Variants of a minibinder against a ketosteroid isomerase-related protein

The target is a ketosteroid isomerase-related protein from Actinomycetes: MSEALRRHVDAFNARDLDALLAGFTEDAVWVTGTTTVRGIEELADLFSDAMTQLLPTLTIGDVLTDGDRIAAQLTETLTHDGEERTFAIAGFYRLRDGRITSAKIYREGSAELA

The starting design is a 66-residue minibinder: MLGLNKKQKKFIRKVDRIVKEAHKKRISGKQIRKLKRKFKKELKKLGEMKLWKHVLYLFFEYFPFV

Modelled complex:
């Protein structure tokens, strides 16, 4: 399992924003859908709401690594309006010096699970 | 939306429509932040900050940040 991805998920689940941001390069790029987030300030803003308010928990599933490239399946779980919600995530990450320098994130839609 | 009155539900439905439209227009991360700030300021003025978590969940549904 990639150390960089484990550190990211652990910091996220611990709600430790400083530790989470330390896992990114200063110029890191985070892409979800067509939305791009660039740099530590924007990353902090976007992760803060999740990590302080919505409190989703990430669980690492299958992980593939090839050098500085990581492809991972994650499960994202939170409680909203008294009901547990679960989302499947596919993330593609690149590392530089052991820190995440880019990420491309896909969330599987639909509540239909086979 | 358990425990919300009719006016509160109407506000949440308005936010849902606006966030859905913003997602379709592929707004930037800076535009998402600005839109969140606008809704937060509006909720403060209305004394309805208990709705803030519902608003955040709508953004979470359309813009996954994990």
């Amino acid at each position: 399992m990639s150390e960089a991805l484990r550190r990211h998920v652990d910091a996220f689940n611990a709600r430790d924003l400083d530790a989470l941001l330390a896992g990114f390069t200063e110029d890191a790029v985070w892409v979800t859908g067509t939305t791009t987030v660039r740099g530590i300030e924007e990353l902090a803003d976007l992760f803060s709401d999740a990590m302080t308010q919505l409190l989703p928990t990430l669980t690492i599933g299958d992980v593939l690594t090839d050098g500085d490239r990581i492809a991972a399946q994650l499960t994202e779980t939170l409680t909203h309006d008294g009901e547990e919600r679960t989302f499947a995530i596919a993330g593609f990450y690149r590392l530089r010096d052991g820190r995440i320098t880019s990420a491309k994130i896909y969330r599987e839609g639909s509540a239909e699970l086979a | 939306m358990l425990g919300l009155n009719k006016k509160q539900k109407k506000f949440i439905r308005k936010v849902d429509r606006i966030v859905k439209e913003a997602h379709k227009k592929r707004i930037s991360g800076k535009q998402i932040r600005k839109l969140k700030r606008k809704f937060k300021k509006e909720l403060k003025k209305l004394g309805e900050m208990k709705l803030w978590k519902h608003v955040l969940y709508l953004f979470f549904e359309y813009f996954p940040f994990v």

The binder's second helix lies along an acidic stretch of the target, Glu42, Asp45 and Asp49. Its third helix covers target Leu54, Leu78 and Phe87, and its C-terminal tail reaches in toward target Leu58, Glu76 and Ile89. All structures and binding outcomes here are computed, not measured.

We begin with Leu2Asn and Ile27Leu. Leu2 grazes target Asp81, and the Ile27 backbone hydrogen-bonds to target Thr35. My read of the prediction is that there is probably no real difference in affinity. Asn2 gains hydrogen bonds to Asp81 while Leu27 loses the one to Thr35, perhaps an even trade. The start remains the parent, the design on which the next variant is built.

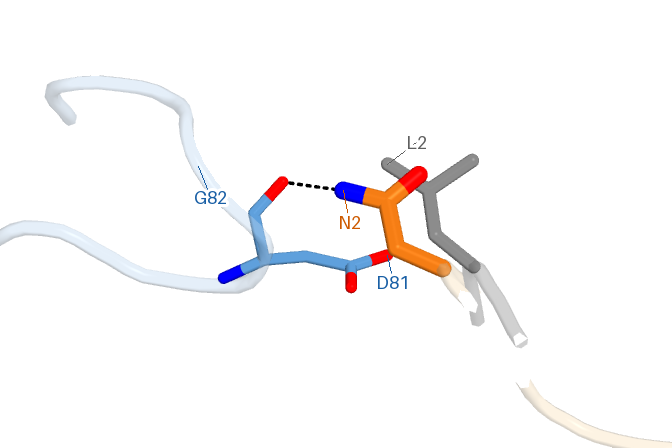
Leu2Asn, with the old side chain in gray, the new one in orange, and target Asp81 and Gly82 in blue. Throughout, dashed lines are the polar contacts of just the one model drawn; only those that persist from model to model count as bonds in the text.

Next come Gly29Phe and Val66Asn. Gly29 hardly reaches target Thr35 and Thr36, while Val66 sits against target Leu58, Glu76, Ile89 and Ile105. Against the parent, predicted binding is far stronger, and both changes are kept. Phe29 spreads over target Thr35, Val37, Glu42, Asp45 and Leu46, and Asn66 meets target Phe12 and hydrogen-bonds to Glu76. The ring plausibly buries surface that glycine leaves open, though this variant alone cannot separate the two changes.

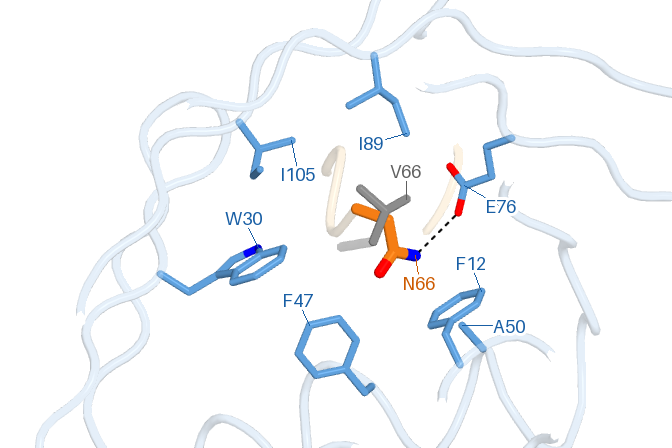
Val66Asn among target Phe12, Glu76, Ile89 and Ile105.

Phe29Arg, Arg33Lys and Phe63Arg replace that ring, an arginine paired with target Asp45, and a phenylalanine just brushing target Thr35 and Arg107. The model estimates that they greatly diminish binding. Arg29 and Lys33 both form salt bridges to Asp45, but position 29 loses target Leu46, and Arg63 sits close to the equally positive Arg107. Lost packing and charge repulsion could both contribute.

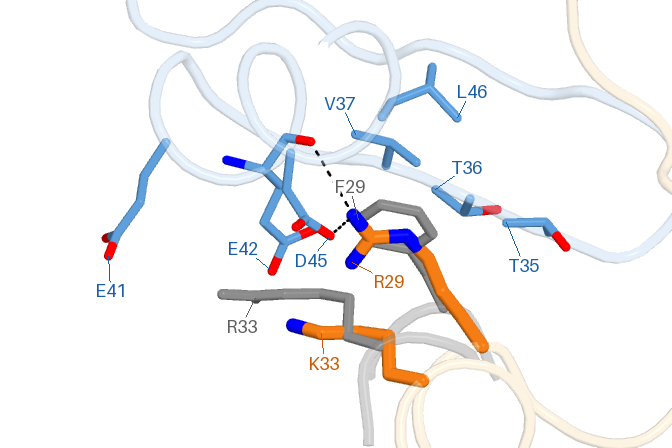
Phe29Arg and Arg33Lys near target Thr35, Val37, Asp45 and Leu46.

Tyr57Leu and Tyr62Ile remove two rings from the third helix. Tyr57 rests on target Leu78, His80 and Arg85, whereas Tyr62 only skims target Glu112. Predicted engagement of the target persists about unchanged, and the parent stays. Leu57 keeps Leu78 and His80, and Ile62 has no lasting contact. Binder Glu61 now pairs with Arg85, which may offset what is lost.

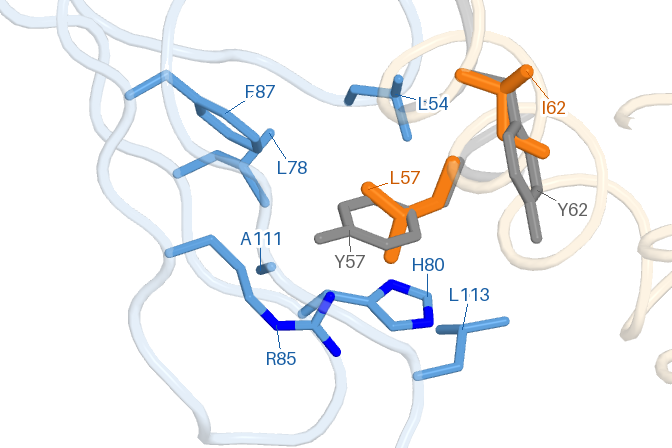
Tyr57Leu and Tyr62Ile with target Leu78, His80, Arg85 and Phe87.

Lys30Gln and Asn66Val alter a lysine salt-bridged to target Glu42 and the asparagine bonded to target Glu76. With these changes, the binder is expected to grip about as tightly as the parent, which is retained. Gln30 hydrogen-bonds to Glu42, and Val66 contacts target Phe12, Leu58, Glu76 and Ile89. Since valine returns at no evident cost, the earlier gain probably owes most to Phe29.

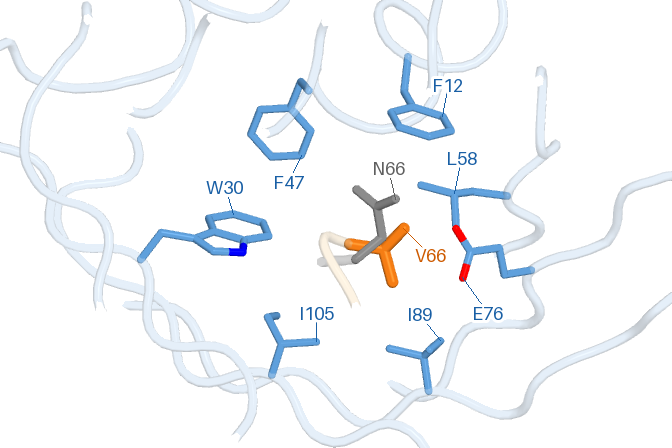
Asn66Val among target Phe12, Leu58, Glu76 and Ile89.

Now take Ser28Asn with Asn66Phe. Ser28 has no stable partner, and Asn66 touches target Phe12 and Glu76. I read the prediction as a probable gain in affinity, and this becomes the parent. Asn28 also stays free of the target, but Phe66 nestles against target Phe12, Leu46, Phe47 and Ala50, its backbone bonded to target Arg107. Burying a ring among these nonpolar groups is a likely explanation, although an indirect effect of Asn28 cannot be excluded.

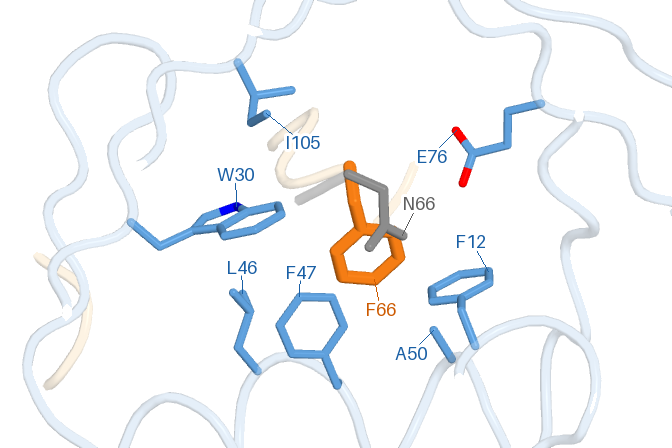
Asn66Phe among target Phe12, Leu46, Phe47 and Ala50.

Arg26Phe and Pro64Tyr both fall in loops. Arg26 leans on target Thr34; Pro64 touches target Arg107 and Ser110 and makes a backbone hydrogen bond to target Thr32. Compared with the parent, computed binding is equivalent, so neither is kept. Phe26 still meets Thr34, Tyr64 reaches target Leu46, and binder Phe63 takes over the Thr32 bond. Binder Phe65 loses Leu46, so the tail seems merely to redistribute its contacts.

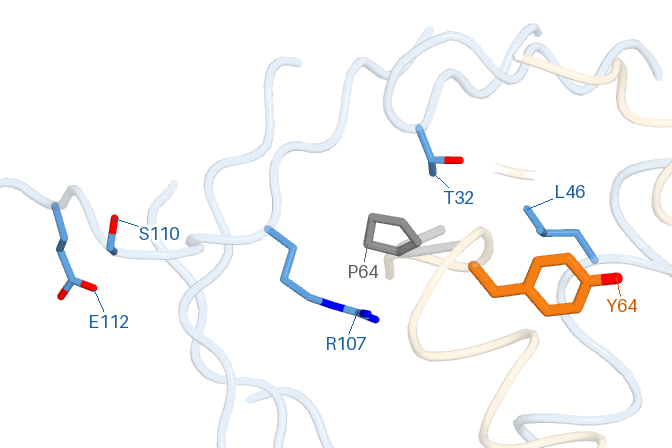
Pro64Tyr with target Thr32, Leu46, Arg107 and Ser110.

Leu2Phe and Glu61Leu change a residue whose backbone binds target Asp81 and one at the fringe of target Arg85 and Arg107. The model estimates no real change in binding, and the parent stands. Phe2 keeps the backbone bond, which needs no particular side chain. Leu61 finds target Phe87, apparently too small an addition to matter.

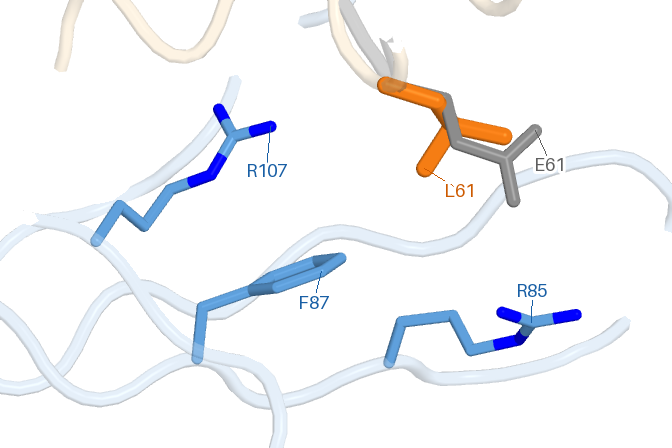
Glu61Leu beside target Arg85, Phe87 and Arg107.

Lys24Val alters a residue with no settled target contact, and comes with Pro64Trp, again replacing the proline by target Thr32, Arg107 and Ser110. Modelled engagement holds about level, leaving the parent in place. Trp64 lies on target Leu46, Asp49 and Leu54, while binder Phe65 gives up target Thr35 and Leu46. As with tyrosine, one ring appears to displace another.

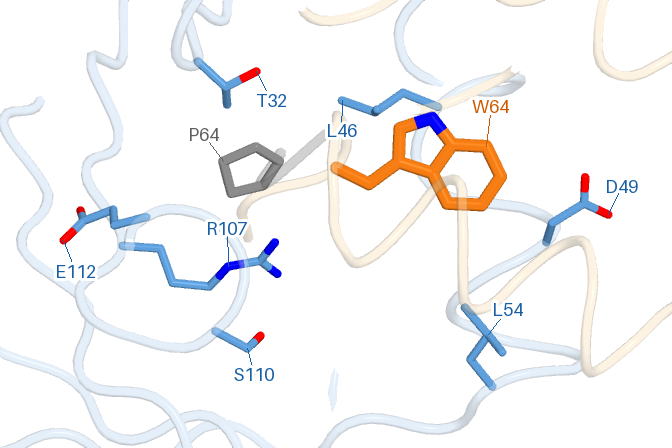
Pro64Trp with target Thr32, Leu46, Asp49 and Leu54.

Consider Met1Arg and Leu56His. The Met1 backbone bonds to target Asp81, and Leu56 fits against target Asp49, Gln53 and Leu54. Once these are made, the binder is predicted to grip far more loosely than the parent. Arg1 scarcely reaches Asp81, and binder Lys30 loses its salt bridge to target Glu42. His56 keeps the same neighbours, so its contacts explain little, but a polar ring may be costly to bury beside Leu54.

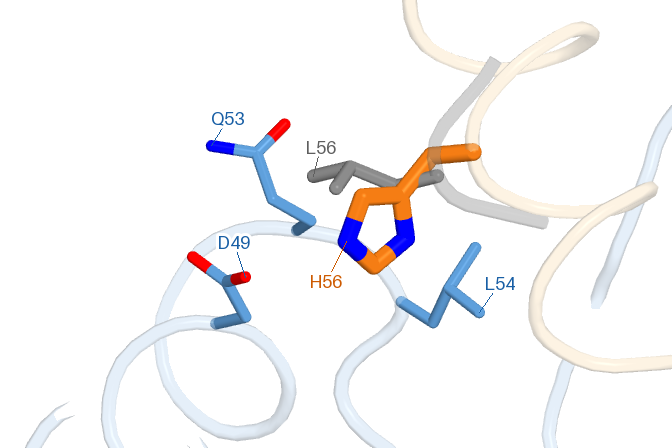
Leu56His against target Asp49, Gln53 and Leu54.

Leu56Val shortens that same leucine, alongside Phe65Pro and Phe66Asn. Phe65 lies on target Thr32, Thr35 and Leu46, and Phe66 on target Phe12, Leu46, Phe47 and Ala50. My read is a probable gain in predicted affinity, and all three pass into the new parent. Val56 retains the leucine's partners, Pro65 covers Leu46 and Phe47 while keeping a backbone bond to target Trp30, and Asn66 hydrogen-bonds to target Glu76. Proline may stiffen the tail and take over part of Phe66's role, but no single change can be credited.

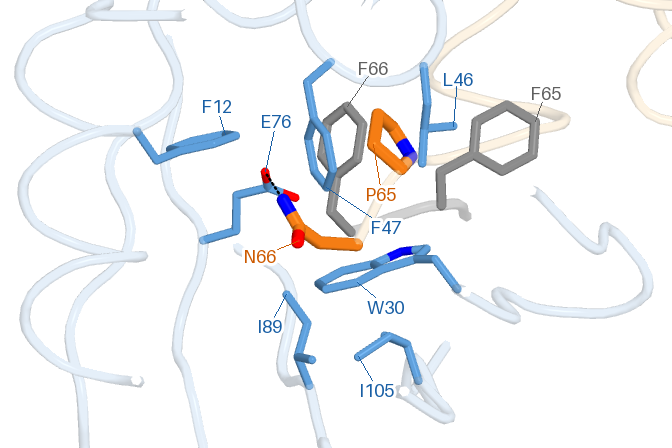
Phe66Asn and Phe65Pro with target Trp30, Leu46, Phe47 and Glu76.

Arg33His and Lys53Leu remove two positive charges. Arg33 bridges target Glu42 and Asp45, and Lys53 rests on target Gln53. Set against the parent, computed binding is far weaker. His33 makes only glancing contact with target Asp45 and Asp49, and Leu53 shifts to target Leu54. Histidine, short and mostly neutral, probably cannot stand in for arginine at this acidic patch.

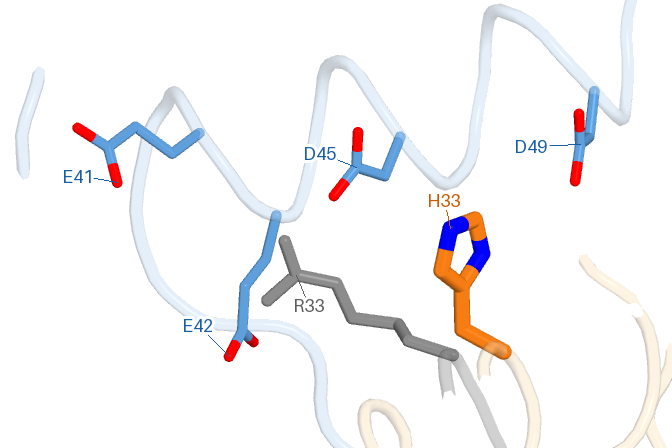
Arg33His opposite target Glu41, Glu42, Asp45 and Asp49.

Val56Trp and Pro65Ile enlarge the valine beside target Asp49, Gln53 and Leu54 and replace the proline on target Leu46 and Phe47. By the model's estimate, binding diminishes. Both new residues keep those partners, and Ile65 even adds target Ala50 and a backbone bond to target Thr32. However, binder Lys36 and Trp52 lose their packing against Asp49 and Gln53, respectively. Crowding by tryptophan or a more flexible tail could be responsible.

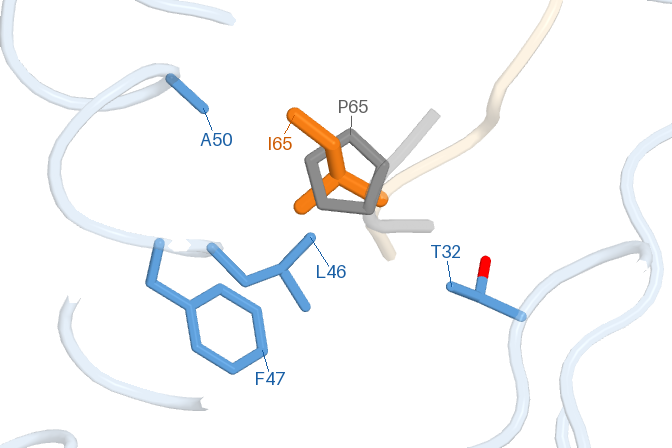
Pro65Ile beside target Thr32, Leu46, Phe47 and Ala50.

Arg26Gly, Phe29Tyr and Phe60Lys come together. Arg26 touches target Thr34, Phe29 covers the patch around target Val37 and Leu46, and Phe60 sits among target Leu54, Glu76, Leu78 and Phe87. Predicted engagement wanes sharply. Gly26 nearly loses Thr34, while Tyr29 keeps much of the ring's packing and hydrogen-bonds to target Asp45. Lys60 leaves Glu76 and Phe87 and bonds to the backbone of target Ala50 and Gln53. I suspect the charge in a largely nonpolar site, though the other changes may share the cost.

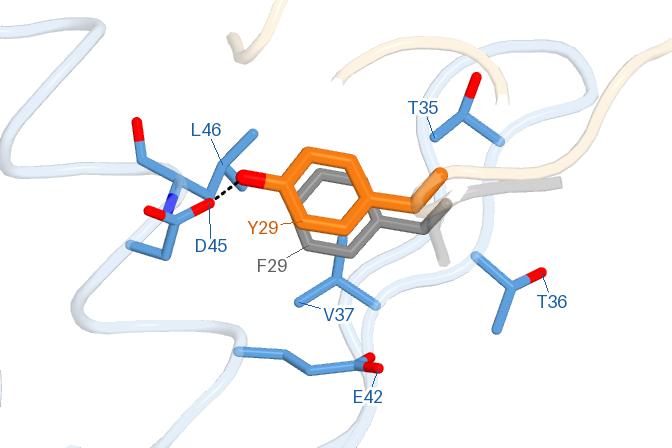
Phe29Tyr over target Thr35, Val37, Asp45 and Leu46.

Met1His, Val56Ile and Pro65Asp affect the backbone bond to target Asp81, the packing around target Leu54, and the proline on target Leu46 and Phe47. So changed, the binder is expected to hold far more loosely than the parent. It cannot be placed reliably on the target, so its new contacts are unknown. A carboxylate facing Leu46 and Phe47 would plausibly be unfavorable, but that is conjecture.

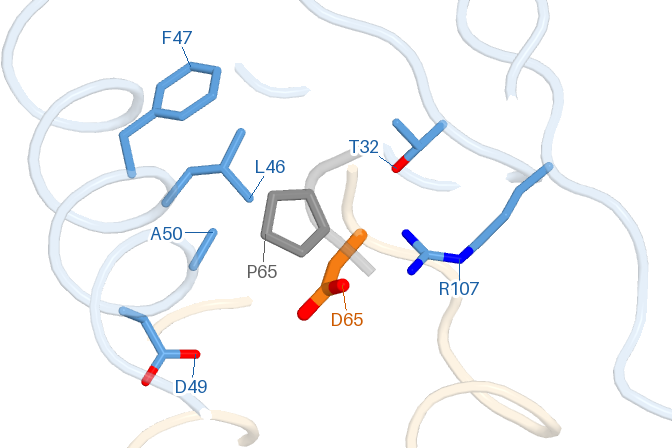
Pro65Asp with target Thr32, Leu46, Phe47 and Asp49.

Arg33Pro, Tyr57Leu and Phe60Val replace the arginine bridging target Glu42 and Asp45 and the two rings over target Leu54 and Leu78. I read the prediction as a probable large loss in affinity. Pro33 touches target Asp49 but forms no salt bridge and may distort its helix. Leu57 and Val60 both contact target Phe87, yet neither reaches Leu54. Since Leu57 is tolerated in an earlier variant, the other two changes are the likelier causes.

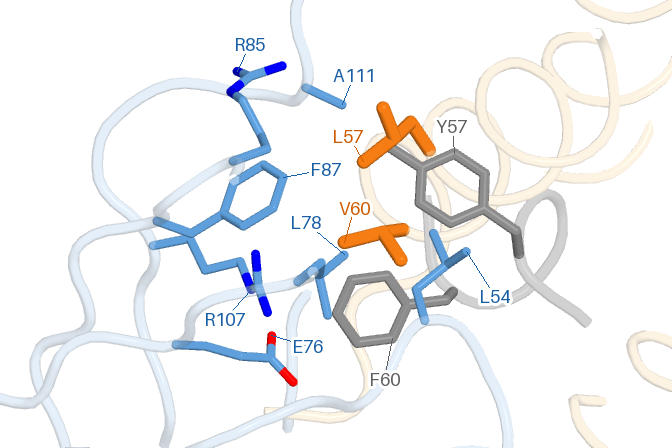
Phe60Val and Tyr57Leu with target Leu54, Leu78, Arg85 and Phe87.

The best design carries Ser28Asn, Gly29Phe, Leu56Val, Phe65Pro and Val66Asn relative to the start. Its predicted binding is far better than the start's, and its interface is modelled with confidence.

Its sequence is: MLGLNKKQKKFIRKVDRIVKEAHKKRINFKQIRKLKRKFKKELKKLGEMKLWKHVVYLFFEYFPPN

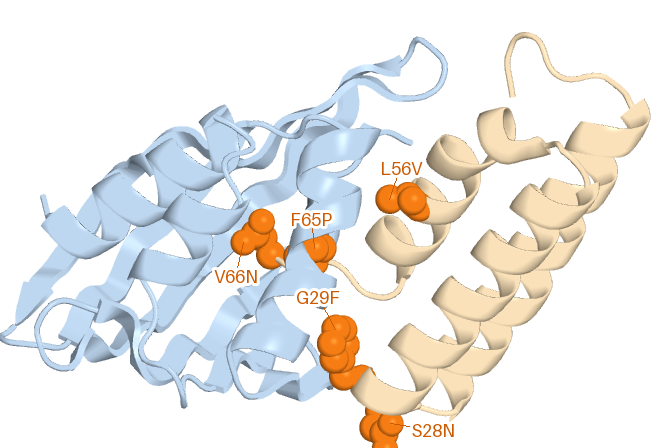
The whole final complex, with the target pale blue, the binder pale orange, and side chains that differ from the start as orange spheres.

Bearing in mind that these changes come in groups, the predictions favor nonpolar anchors flanked by positive charge. On the binder's second helix, that means phenylalanine at 29 over target Val37 and Leu46, and arginine at 33, joined by Lys36 and Arg37, facing target Glu42, Asp45 and Asp49. On the third helix, they favor a modest aliphatic side chain at 56, valine or leucine, and phenylalanine at 60 among target Leu54, Leu78 and Phe87. In the tail, they favor nonpolar cover for target Leu46 and Phe47, from either Phe66 or Pro65, the latter with Asn66 bonded to target Glu76.

The predictions show no net benefit from rings at binder positions 2, 26 or 64. They disfavor variants that put charge at 29, 60 or 65, histidine or tryptophan at 56, histidine or proline at 33, or arginine at 63 next to target Arg107.